# Changing an antibody Fv against Cas2

The target was the CRISPR-associated endoribonuclease Cas2 from Bacillaceae.

Target sequence: MRSEMLQRKYYLICYDIENTKKRNKLAKWLLNYGIRVQKSVFEAYLSERDLEEMMQGAKPFIENGDSLRVYELTSEAYRNKRVIGEQLDYLPWENVII

Starting heavy (HC) and light (LC) variable domains, each numbered sequentially: VH: QVQLKESGPGLVAPSQSLSITCTVSGFSLGLRNVHWVRQPPGKGLEWLGMMKYFNGKHYNSALKSRLSISKDNSKSQVFLKMNSLQTDDTAMYYCASDLNPDSYVLDYWGQGTSVTVSS VL: DIVMTQSPSSLAMSVGQKVTMNCKSSQSLFSSKFNINFLAWYQQKPGQSPKLLIYFASNRYSGVPDRFIGSGSGTDFTLTISSVEAEDLADYFCQQSYSSISTFGGGTKVEIK

In silico complex, binder last:
């Protein structure tokens, strides 16, 4: 309980929204929480409280047939991702002390 | 070693804008929230808003139309702007960091900067 | 917005007396998900910035003396100073952090006779 509240985690946020106005508004909302890495894909580094706030604020933009999916990533999974093509902004992370 | 220090104009005329800078050290602005709180002379504390460790912001509902908060992570600075100042905006202005990003509990406070709104 | 109401607005006590002050919120500050009441208490001595005393209703912050006791749940919270000392002359504020729009109570002024 307390340890999870104190810990931020990496998230992959993917959505499929048919209505263009609502899709654009969802993207604007998500920019408060993460970085846009593809047209309908965001990465975020969030506390549980901020994740819940993000998800609650996303609800008005989801209609029948639409979806938003959130996948929790381990720090290792996030750091070890591989990218082909344009590299975008990076999320912050705590430095590893050597 | 966490420290916050506010820097502001001191005296501002009515109808003008207030700009205050909070310079932080001992933590990264990408890792902690920073809050703004003011205190009119002889009165209580009024929460103004928060700059989240990411790009999110929240504002006092009554003041939202006049407030703008931003930051520059590379300079370790958080900025408060308030438009359309009136004499009742006279206060000590504080910035503070939270205990952790989920708590919004203010464990470190700056010394404050006094702002007087007067002709 | 969540309204925070403190009482009394002021009080005066002799050294060694028990001080009790109250904070009431317009809605519950309890999160069943985190099992936390999002209520904090601050002390502000004359001419100083506020200092954190109690977080999550009952947890003493580092360096806070044992005489400061936070209690309560939901909408009703209490700060107790079990045996007040001269250095406890201050204003005391409660704060809710349940909402992303935080609010403070109006304060309780504690004077030492």
């Amino acid at each position: 309980m307390r340890s999870e509240m104190l810990q931020r985690k990496y998230y992959l946020i993917c959505y499929d929204i048919e209505n263009t106005k609502k899709r654009n508004k969802l993207a604007k909302w998500l920019l408060n929480y993460g970085i846009r890495v593809q047209k309908s894909v965001f990465e975020a580094y969030l506390s549980e409280r901020d994740l819940e706030e993000m998800m609650q604020g996303a609800k008005p933009f989801i209609e029948n047939g639409d979806s938003l999916r959130v996948y929790e990533l381990t720090s290792e999974a996030y750091r070890n991702k591989r990218v082909i093509g344009e590299q975008l902004d990076y999320l912050p992370w705590e430095n590893v002390i050597i | 070693q966490v420290q916050l220090k506010e820097s502001g104009p001191g005296l501002v005329a009515p109808s003008q804008s207030l700009s205050i800078t909070c310079t932080v050290s001992g933590f990264s602005l990408g890792l902690r929230n920073v809050h703004w709180v003011r205190q009119p002379p002889g009165k209580g504390l009024e929460w103004l808003g928060m700059m989240k460790y990411f790009n999110g912001k929240h504002y006092n509902s009554a003041l939202k139309s006049r407030l703008s908060i931003s930051k520059d992570n590379s300079k370790s600075q958080v900025f408060l702007k308030m438009n359309s100042l009136q004499t009742d905006d006279t206060a000590m202005y504080y910035c503070a960091s939270d205990l952790n990003p989920d708590s919004y509990v203010l464990d470190y406070w700056g010394q404050g900067t006094s702002v007087t709104v007067s002709s | 917005d969540i309204v925070m109401t403190q009482s009394p607005s002021s009080l005066a006590m002799s050294v060694g007396q028990k001080v009790t002050m109250n904070c009431k919120s317009s809605q519950s500050l309890f999160s069943s998900k985190f099992n936390i009441n999002f209520l904090a208490w601050y002390q502000q001595k004359p001419g100083q910035s506020p200092k954190l005393l109690i977080y999550f209703a009952s947890n003493r912050y580092s360096g806070v003396p044992d005489r400061f006791i936070g209690s309560g749940s939901g909408t009703d919270f209490t700060l107790t100073i079990s045996s007040v000392e001269a250095e406890d002359l201050a204003d005391y504020f409660c704060q809710q952090s349940y909402s992303s729009i935080s609010t403070f109570g109006g304060g309780t002024k504690v004077e030492i006779k």

Every structure and outcome here came from a prediction model rather than from a laboratory measurement.

## Step 1: HC L to D at position 31, LC K to N at position 33

HC L31 lay against target R8 and E94, its backbone hydrogen-bonded to R8, while LC K33 formed salt bridges with target E48 and E52. Predicted affinity after both changes stood about level with that of the starting design, which remained the current lead.

The pose shifted, and HC D31 formed a salt bridge with target R8 while LC N33 held no steady contact. The ion pairs gained and lost may have offset each other.

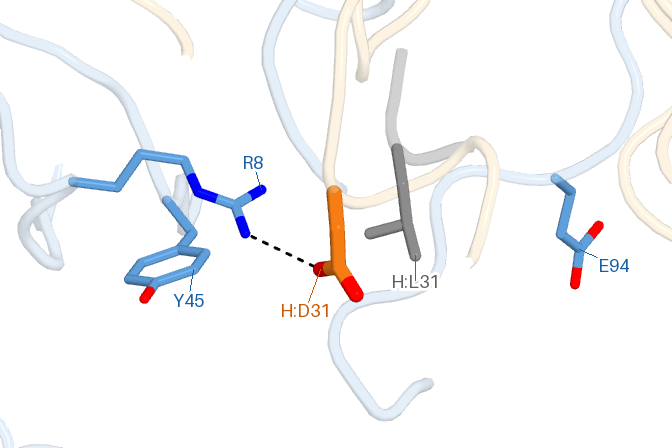
HC L to D at position 31 near target R8, Y45 and E94, with the old side chain gray, the new one orange and target residues blue. These views use one predicted model apiece and draw its polar contacts as dashes; a bond that most other predictions lack is treated as absent in the text.

## Step 2: HC Y to W at position 53, LC S to T at position 99

HC Y53 touched target R8, L46 and D50, hydrogen-bonding to D50 and the S47 backbone. LC S99 only grazed target R49. The changes pushed predicted binding essentially nowhere and were dropped.

HC W53 lost those hydrogen bonds but rested against target R8, Y45 and P92, so its broader ring may have compensated. LC T99 stayed peripheral.

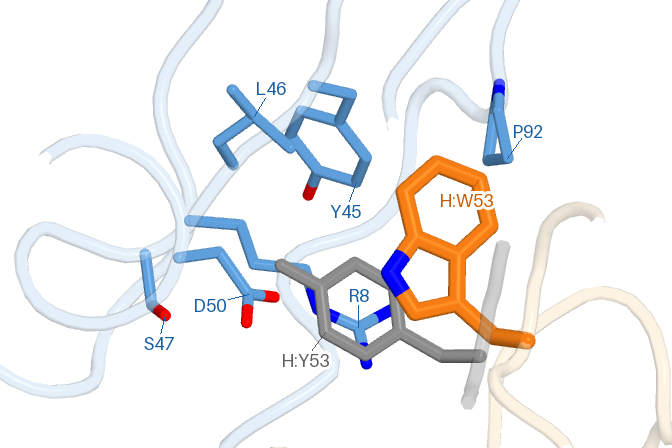
HC Y to W at position 53, with target R8, Y45, S47, D50 and P92.

## Step 3: HC F to W at position 54, LC F to V at position 34

HC F54 leaned on target N32 and Y33, and LC F34 on target M5 and E48. The variant was modelled as a worse binder than the current lead.

It could not be placed reliably. Tryptophan may have crowded its site, or valine may have covered too little surface.

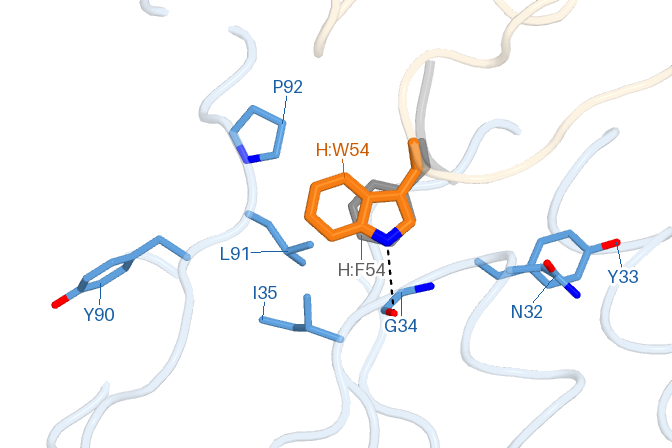
HC F to W at position 54, with target N32, Y33 and P92.

## Step 4: HC N to D at position 55, LC Y to F at position 98

HC N55 touched target N32, and the LC Y98 backbone hydrogen-bonded to target R49. Given these changes, the model expected roughly unaltered binding, and the current lead stayed.

HC D55 hardly reached target N32. LC F98 kept its backbone bond, which had never involved the tyrosine hydroxyl.

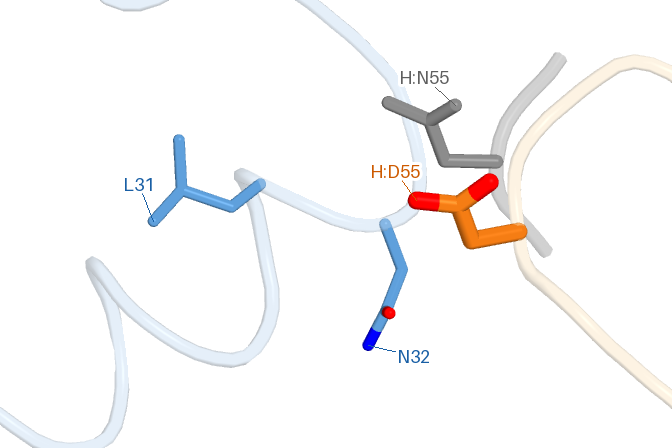
HC N to D at position 55, with target L31 and N32.

## Step 5: HC G to H at position 56, LC F to E at position 38

HC G56 shared a backbone-to-backbone hydrogen bond with target N32, and LC F38 covered target M5 and R49. With both changes installed, the Fv was expected to prove a far inferior binder.

No dependable pose emerged. Histidine may have been too bulky for such a close approach, and glutamate probably suited the nonpolar target M5 poorly.

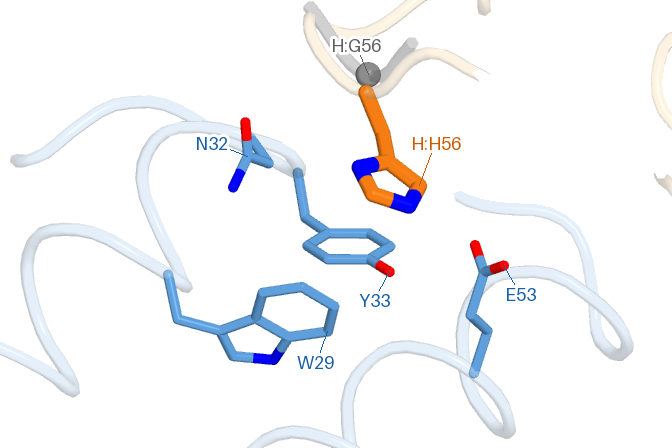
HC G to H at position 56, with target W29, N32, Y33 and E53.

## Step 6: HC G to L at position 30, LC Y to E at position 98

HC G30 skimmed target R8 and P92, while LC Y98 held target R49 through its backbone. Engineered into the current lead, the changes roughly preserved predicted binding and were not kept.

HC L30 made a backbone hydrogen bond to target R8. LC E98 retained its backbone bond but, despite its charge, formed no salt bridge with target R49.

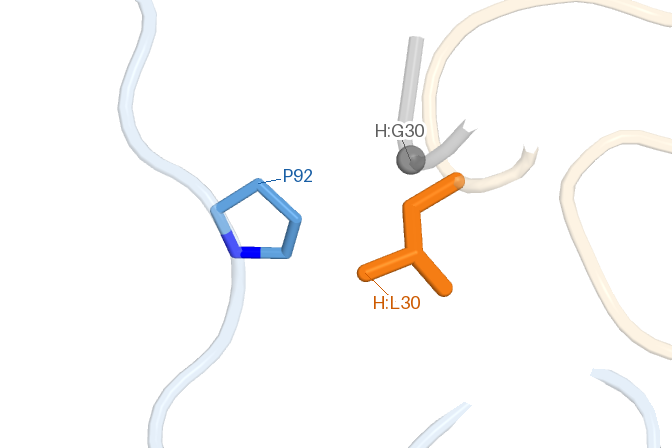
HC G to L at position 30, with target P92.

## Step 7: HC Y to E at position 53, HC G to P at position 56

HC Y53 engaged target R8, L46, S47 and D50, and HC G56 bonded to the target N32 backbone. Computed affinity afterwards stood below that of the current lead.

HC E53 merely brushed target P92. HC P56 touched target N32 without the hydrogen bond, consistent with proline lacking an amide hydrogen. Either loss could have explained the decline.

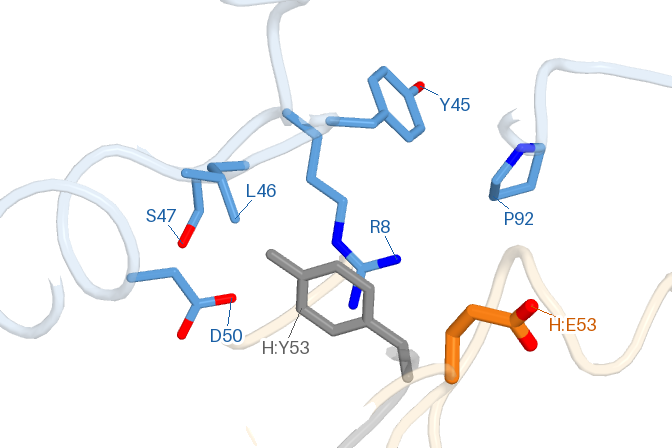
HC Y to E at position 53, with target R8, L46, S47, D50 and P92.

## Step 8: HC N to T at position 55, LC F to K at position 38

HC N55 met target N32, and LC F38 met target M5 and R49. The changes pushed predicted binding sharply downward.

The pose was too uncertain to interpret. Both charges tried at LC position 38 had accompanied large losses, suggesting a need for a nonpolar side chain, although neither was tested alone.

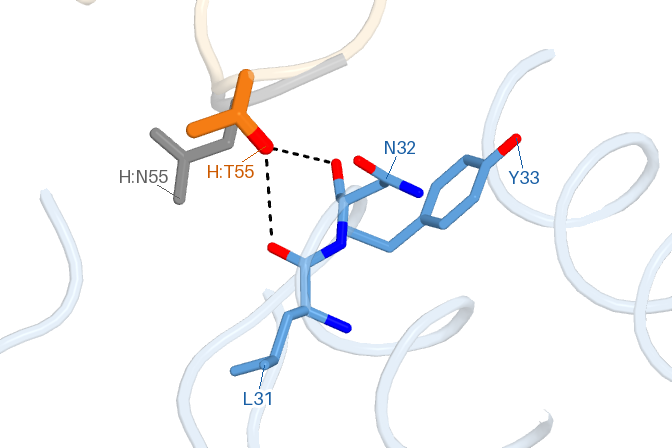
HC N to T at position 55, with target L31, N32 and Y33.

## Step 9: HC F to V at position 54, LC Y to V at position 98

HC F54 rested on target N32 and Y33, and the LC Y98 backbone bonded to target R49. This variant was predicted to be a better binder than the current lead and replaced it.

Both valines kept those contacts, and LC S99 added a backbone hydrogen bond to target R49. Smaller side chains may have let the loops settle more comfortably, but the credit could not be divided.

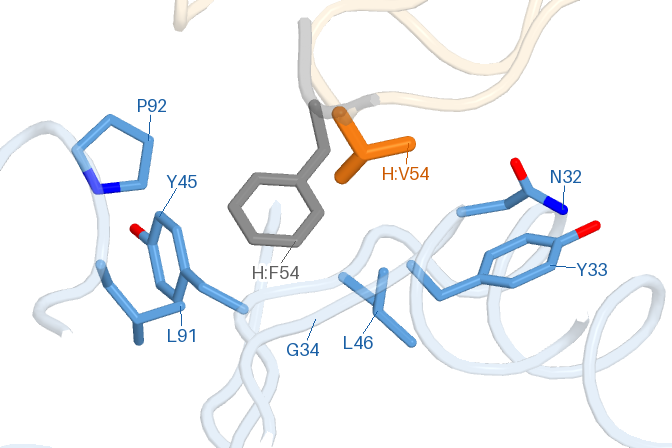
HC F to V at position 54, with target N32, Y33 and Y45.

## Step 10: HC G to L at position 30, HC G to A at position 56

Both glycines made backbone hydrogen bonds, HC G30 to target R8 and HC G56 to target N32. Given these changes, the model expected improved binding, and the variant became the current lead.

Both bonds survived, while HC L30 gained contact with target P92 and V96, and HC A56 with target Y33. The added nonpolar packing probably helped. The same leucine had brought no gain in step 6, so the accompanying changes apparently mattered.

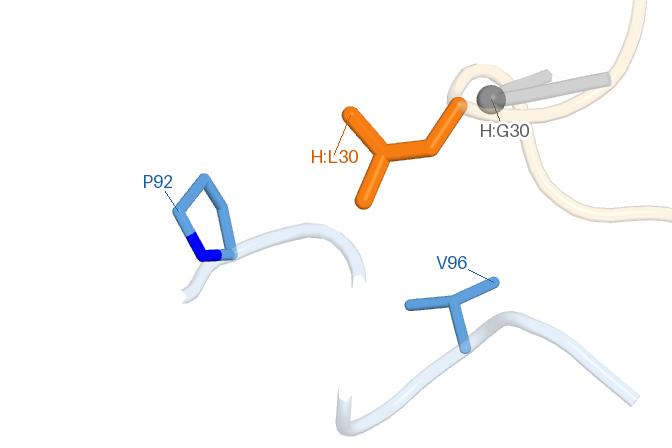
HC G to L at position 30, with target P92 and V96.

## Step 11: HC V to E at position 54, HC P to N at position 101

HC V54 touched target Y33, and HC P101 touched target S47. With these changes installed, the Fv was predicted to be a greatly inferior binder.

The model found no convincing placement. Glutamate may have been costly to bury beside target Y33, and removing proline may have loosened the third HC binding loop.

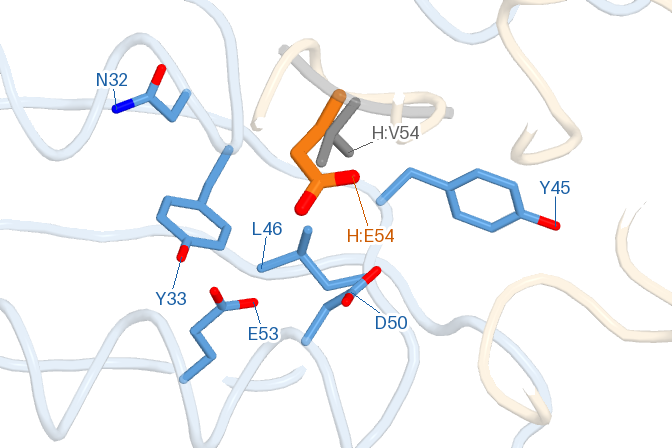
HC V to E at position 54, with target Y33, D50 and E53.

## Step 12: HC L to G at position 30, HC V to F at position 54

HC L30 contacted target R8, P92 and V96, and HC V54 sat against target Y33. Engineered into the current lead, these reversions greatly loosened modelled binding.

HC G30 kept only the backbone bond to target R8. HC F54 still touched target Y33, but HC A56 no longer did. Losing both patches of packing gained in step 10 was a plausible cause.

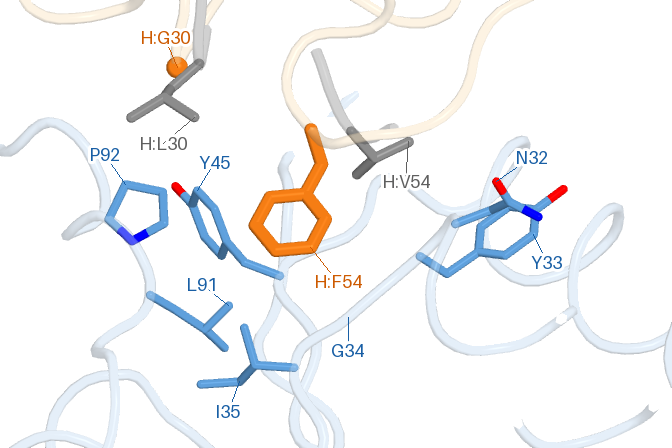
HC V to F at position 54 and L to G at position 30, with target N32, Y33 and P92.

## Step 13: HC L to G at position 30, HC V to T at position 54

Again, HC L30 lay by target R8, P92 and V96, and HC V54 by target Y33. Predicted affinity after these changes stood far below that of the current lead.

The pose shifted, HC G30 scarcely reached the target, and HC T54 met target D50 instead of Y33. HC N55 lost its hydrogen bonds to target L31 and N32. Threonine resembles valine in shape, so its polarity, the missing leucine or both may have unseated the loop.

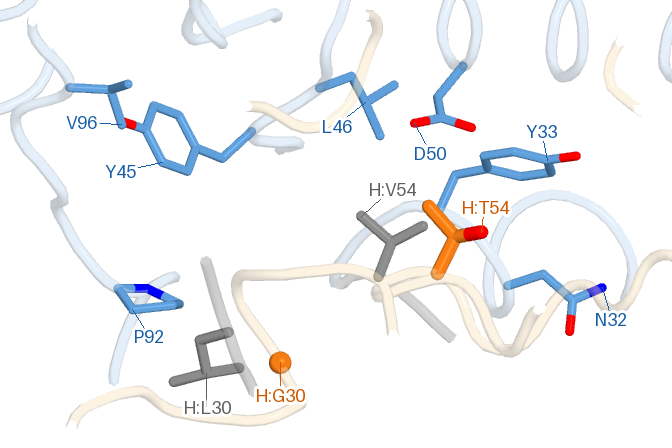
HC V to T at position 54 and L to G at position 30, with target Y33, D50, P92 and V96.

## Step 14: HC Y to D at position 53, LC F to H at position 34

HC Y53 lay against target R8 and hydrogen-bonded to target S47 and D50, while LC F34 covered target M5 and E48. The changes pushed computed binding steeply downward.

No trustworthy pose remained. Target D50 may have repelled the aspartate, as perhaps it did glutamate in step 7, and histidine offered target M5 a more polar ring.

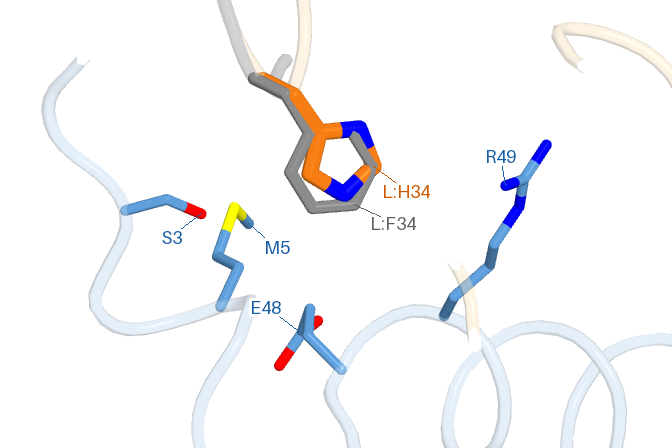
LC F to H at position 34, overlaid on the earlier design's pose, with target S3, M5, E48 and R49.

## Step 15: HC L to D at position 31, HC N to Q at position 55

HC L31 touched target V96 and bonded through its backbone to target R8. HC N55 hydrogen-bonded to the backbones of target L31 and N32. The variant was modelled as a better binder than the current lead and took its place.

HC D31 formed a salt bridge with target R8, and HC Q55 kept the bond to target N32. LC N35 and S99 gained backbone bonds to target R2 and R49, respectively. Unlike in step 1, the new bridge came with LC K33 intact, which may explain the gain, though glutamine could also have contributed.

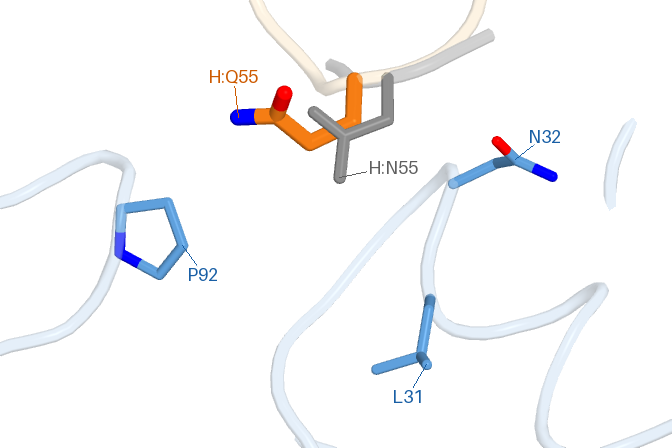
HC N to Q at position 55, with target L31, N32 and P92.

## Step 16: HC S to A at position 103, LC K to T at position 33

HC S103 grazed target M5 and R49, and LC K33 paired with target E48 and E52. Given these changes, the model expected nearly unaltered binding, and neither was kept.

Both new residues made only faint contact. The lysine's salt bridges thus seemed dispensable here, perhaps because water competed for them, which weakened the idea of offsetting ion pairs in step 1.

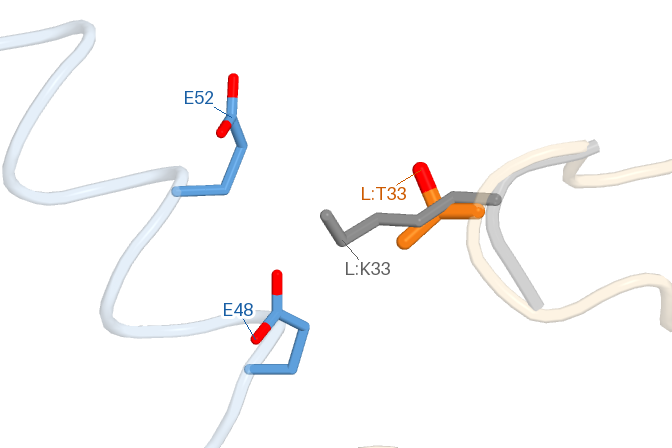
LC K to T at position 33, with target E48 and E52.

## Step 17: HC R to A at position 32, LC I to V at position 101

Neither HC R32 nor LC I101 had a lasting target contact. With both changes installed, the Fv was expected to prove a roughly equivalent binder, and the current lead stayed.

The replacements also stood clear of the target, which probably explained the tolerance, although a few contacts elsewhere rearranged.

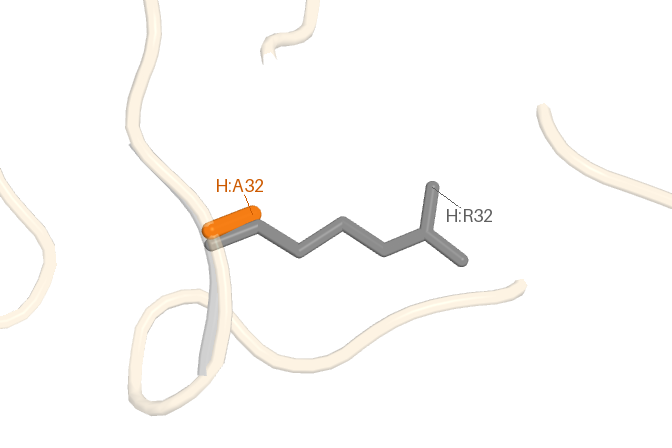
HC R to A at position 32, with no target residue near enough to draw.

## Step 18: HC L to R at position 30, HC Y to W at position 104

HC L30 touched target P92 and bonded to target R8, while HC Y104 lay on target R49 and hydrogen-bonded to target E53. Engineered into the current lead, the changes approximately preserved predicted binding and were set aside.

HC R30 kept only the backbone bond, and HC W104 only the contact with target R49. A new salt bridge between HC K52 and target E53 may have compensated. Leucine itself appeared nonessential at HC position 30.

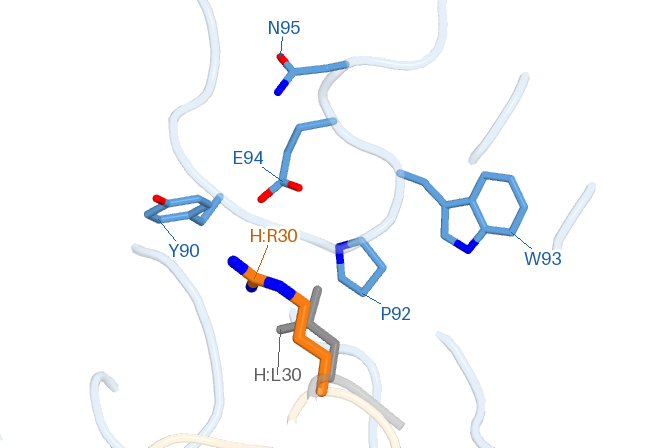
HC L to R at position 30, with target P92, W93 and E94.

## The resulting design

The best design overall came from step 15: VH: QVQLKESGPGLVAPSQSLSITCTVSGFSLLDRNVHWVRQPPGKGLEWLGMMKYVQAKHYNSALKSRLSISKDNSKSQVFLKMNSLQTDDTAMYYCASDLNPDSYVLDYWGQGTSVTVSS VL: DIVMTQSPSSLAMSVGQKVTMNCKSSQSLFSSKFNINFLAWYQQKPGQSPKLLIYFASNRYSGVPDRFIGSGSGTDFTLTISSVEAEDLADYFCQQSVSSISTFGGGTKVEIK

It carried HC L30, D31, V54, Q55 and A56 together with LC V98. Its predicted binding was far better than that of the starting design, and its interface was modelled with moderate confidence.

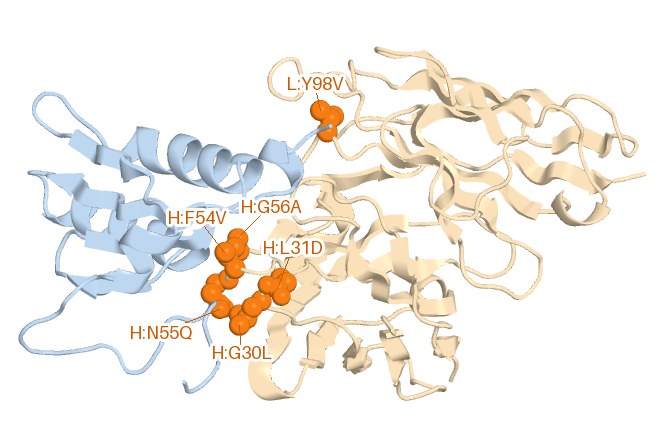
The whole final complex, with the target pale blue, the binder pale orange and side chains that differ from the start as orange spheres.

## What this target wanted from a binder

Around target R8, the predictions favored an acidic side chain at HC position 31 and an aromatic one at HC position 53, where tyrosine also hydrogen-bonded to target S47 and D50. In later designs, leucine or arginine at HC position 30 fared better than glycine. Along target N32 and Y33, they favored small nonpolar residues, HC V54 and A56, with HC Q55 and A56 pairing backbone to backbone with N32.

Target M5 was covered by the nonpolar LC F34, I36, F38 and F56. Target R49 was held by HC D102, an aromatic ring at HC position 104 and the backbone of LC positions 97 to 99, where position 98 accepted varied side chains.

The predictions disfavored variants with acids at HC position 53, large or polar residues at HC position 54, histidine or proline at HC position 56, asparagine at HC position 101, charges at LC position 38, or loss of LC F34. Because changes always came in pairs, each of these preferences remained an inference.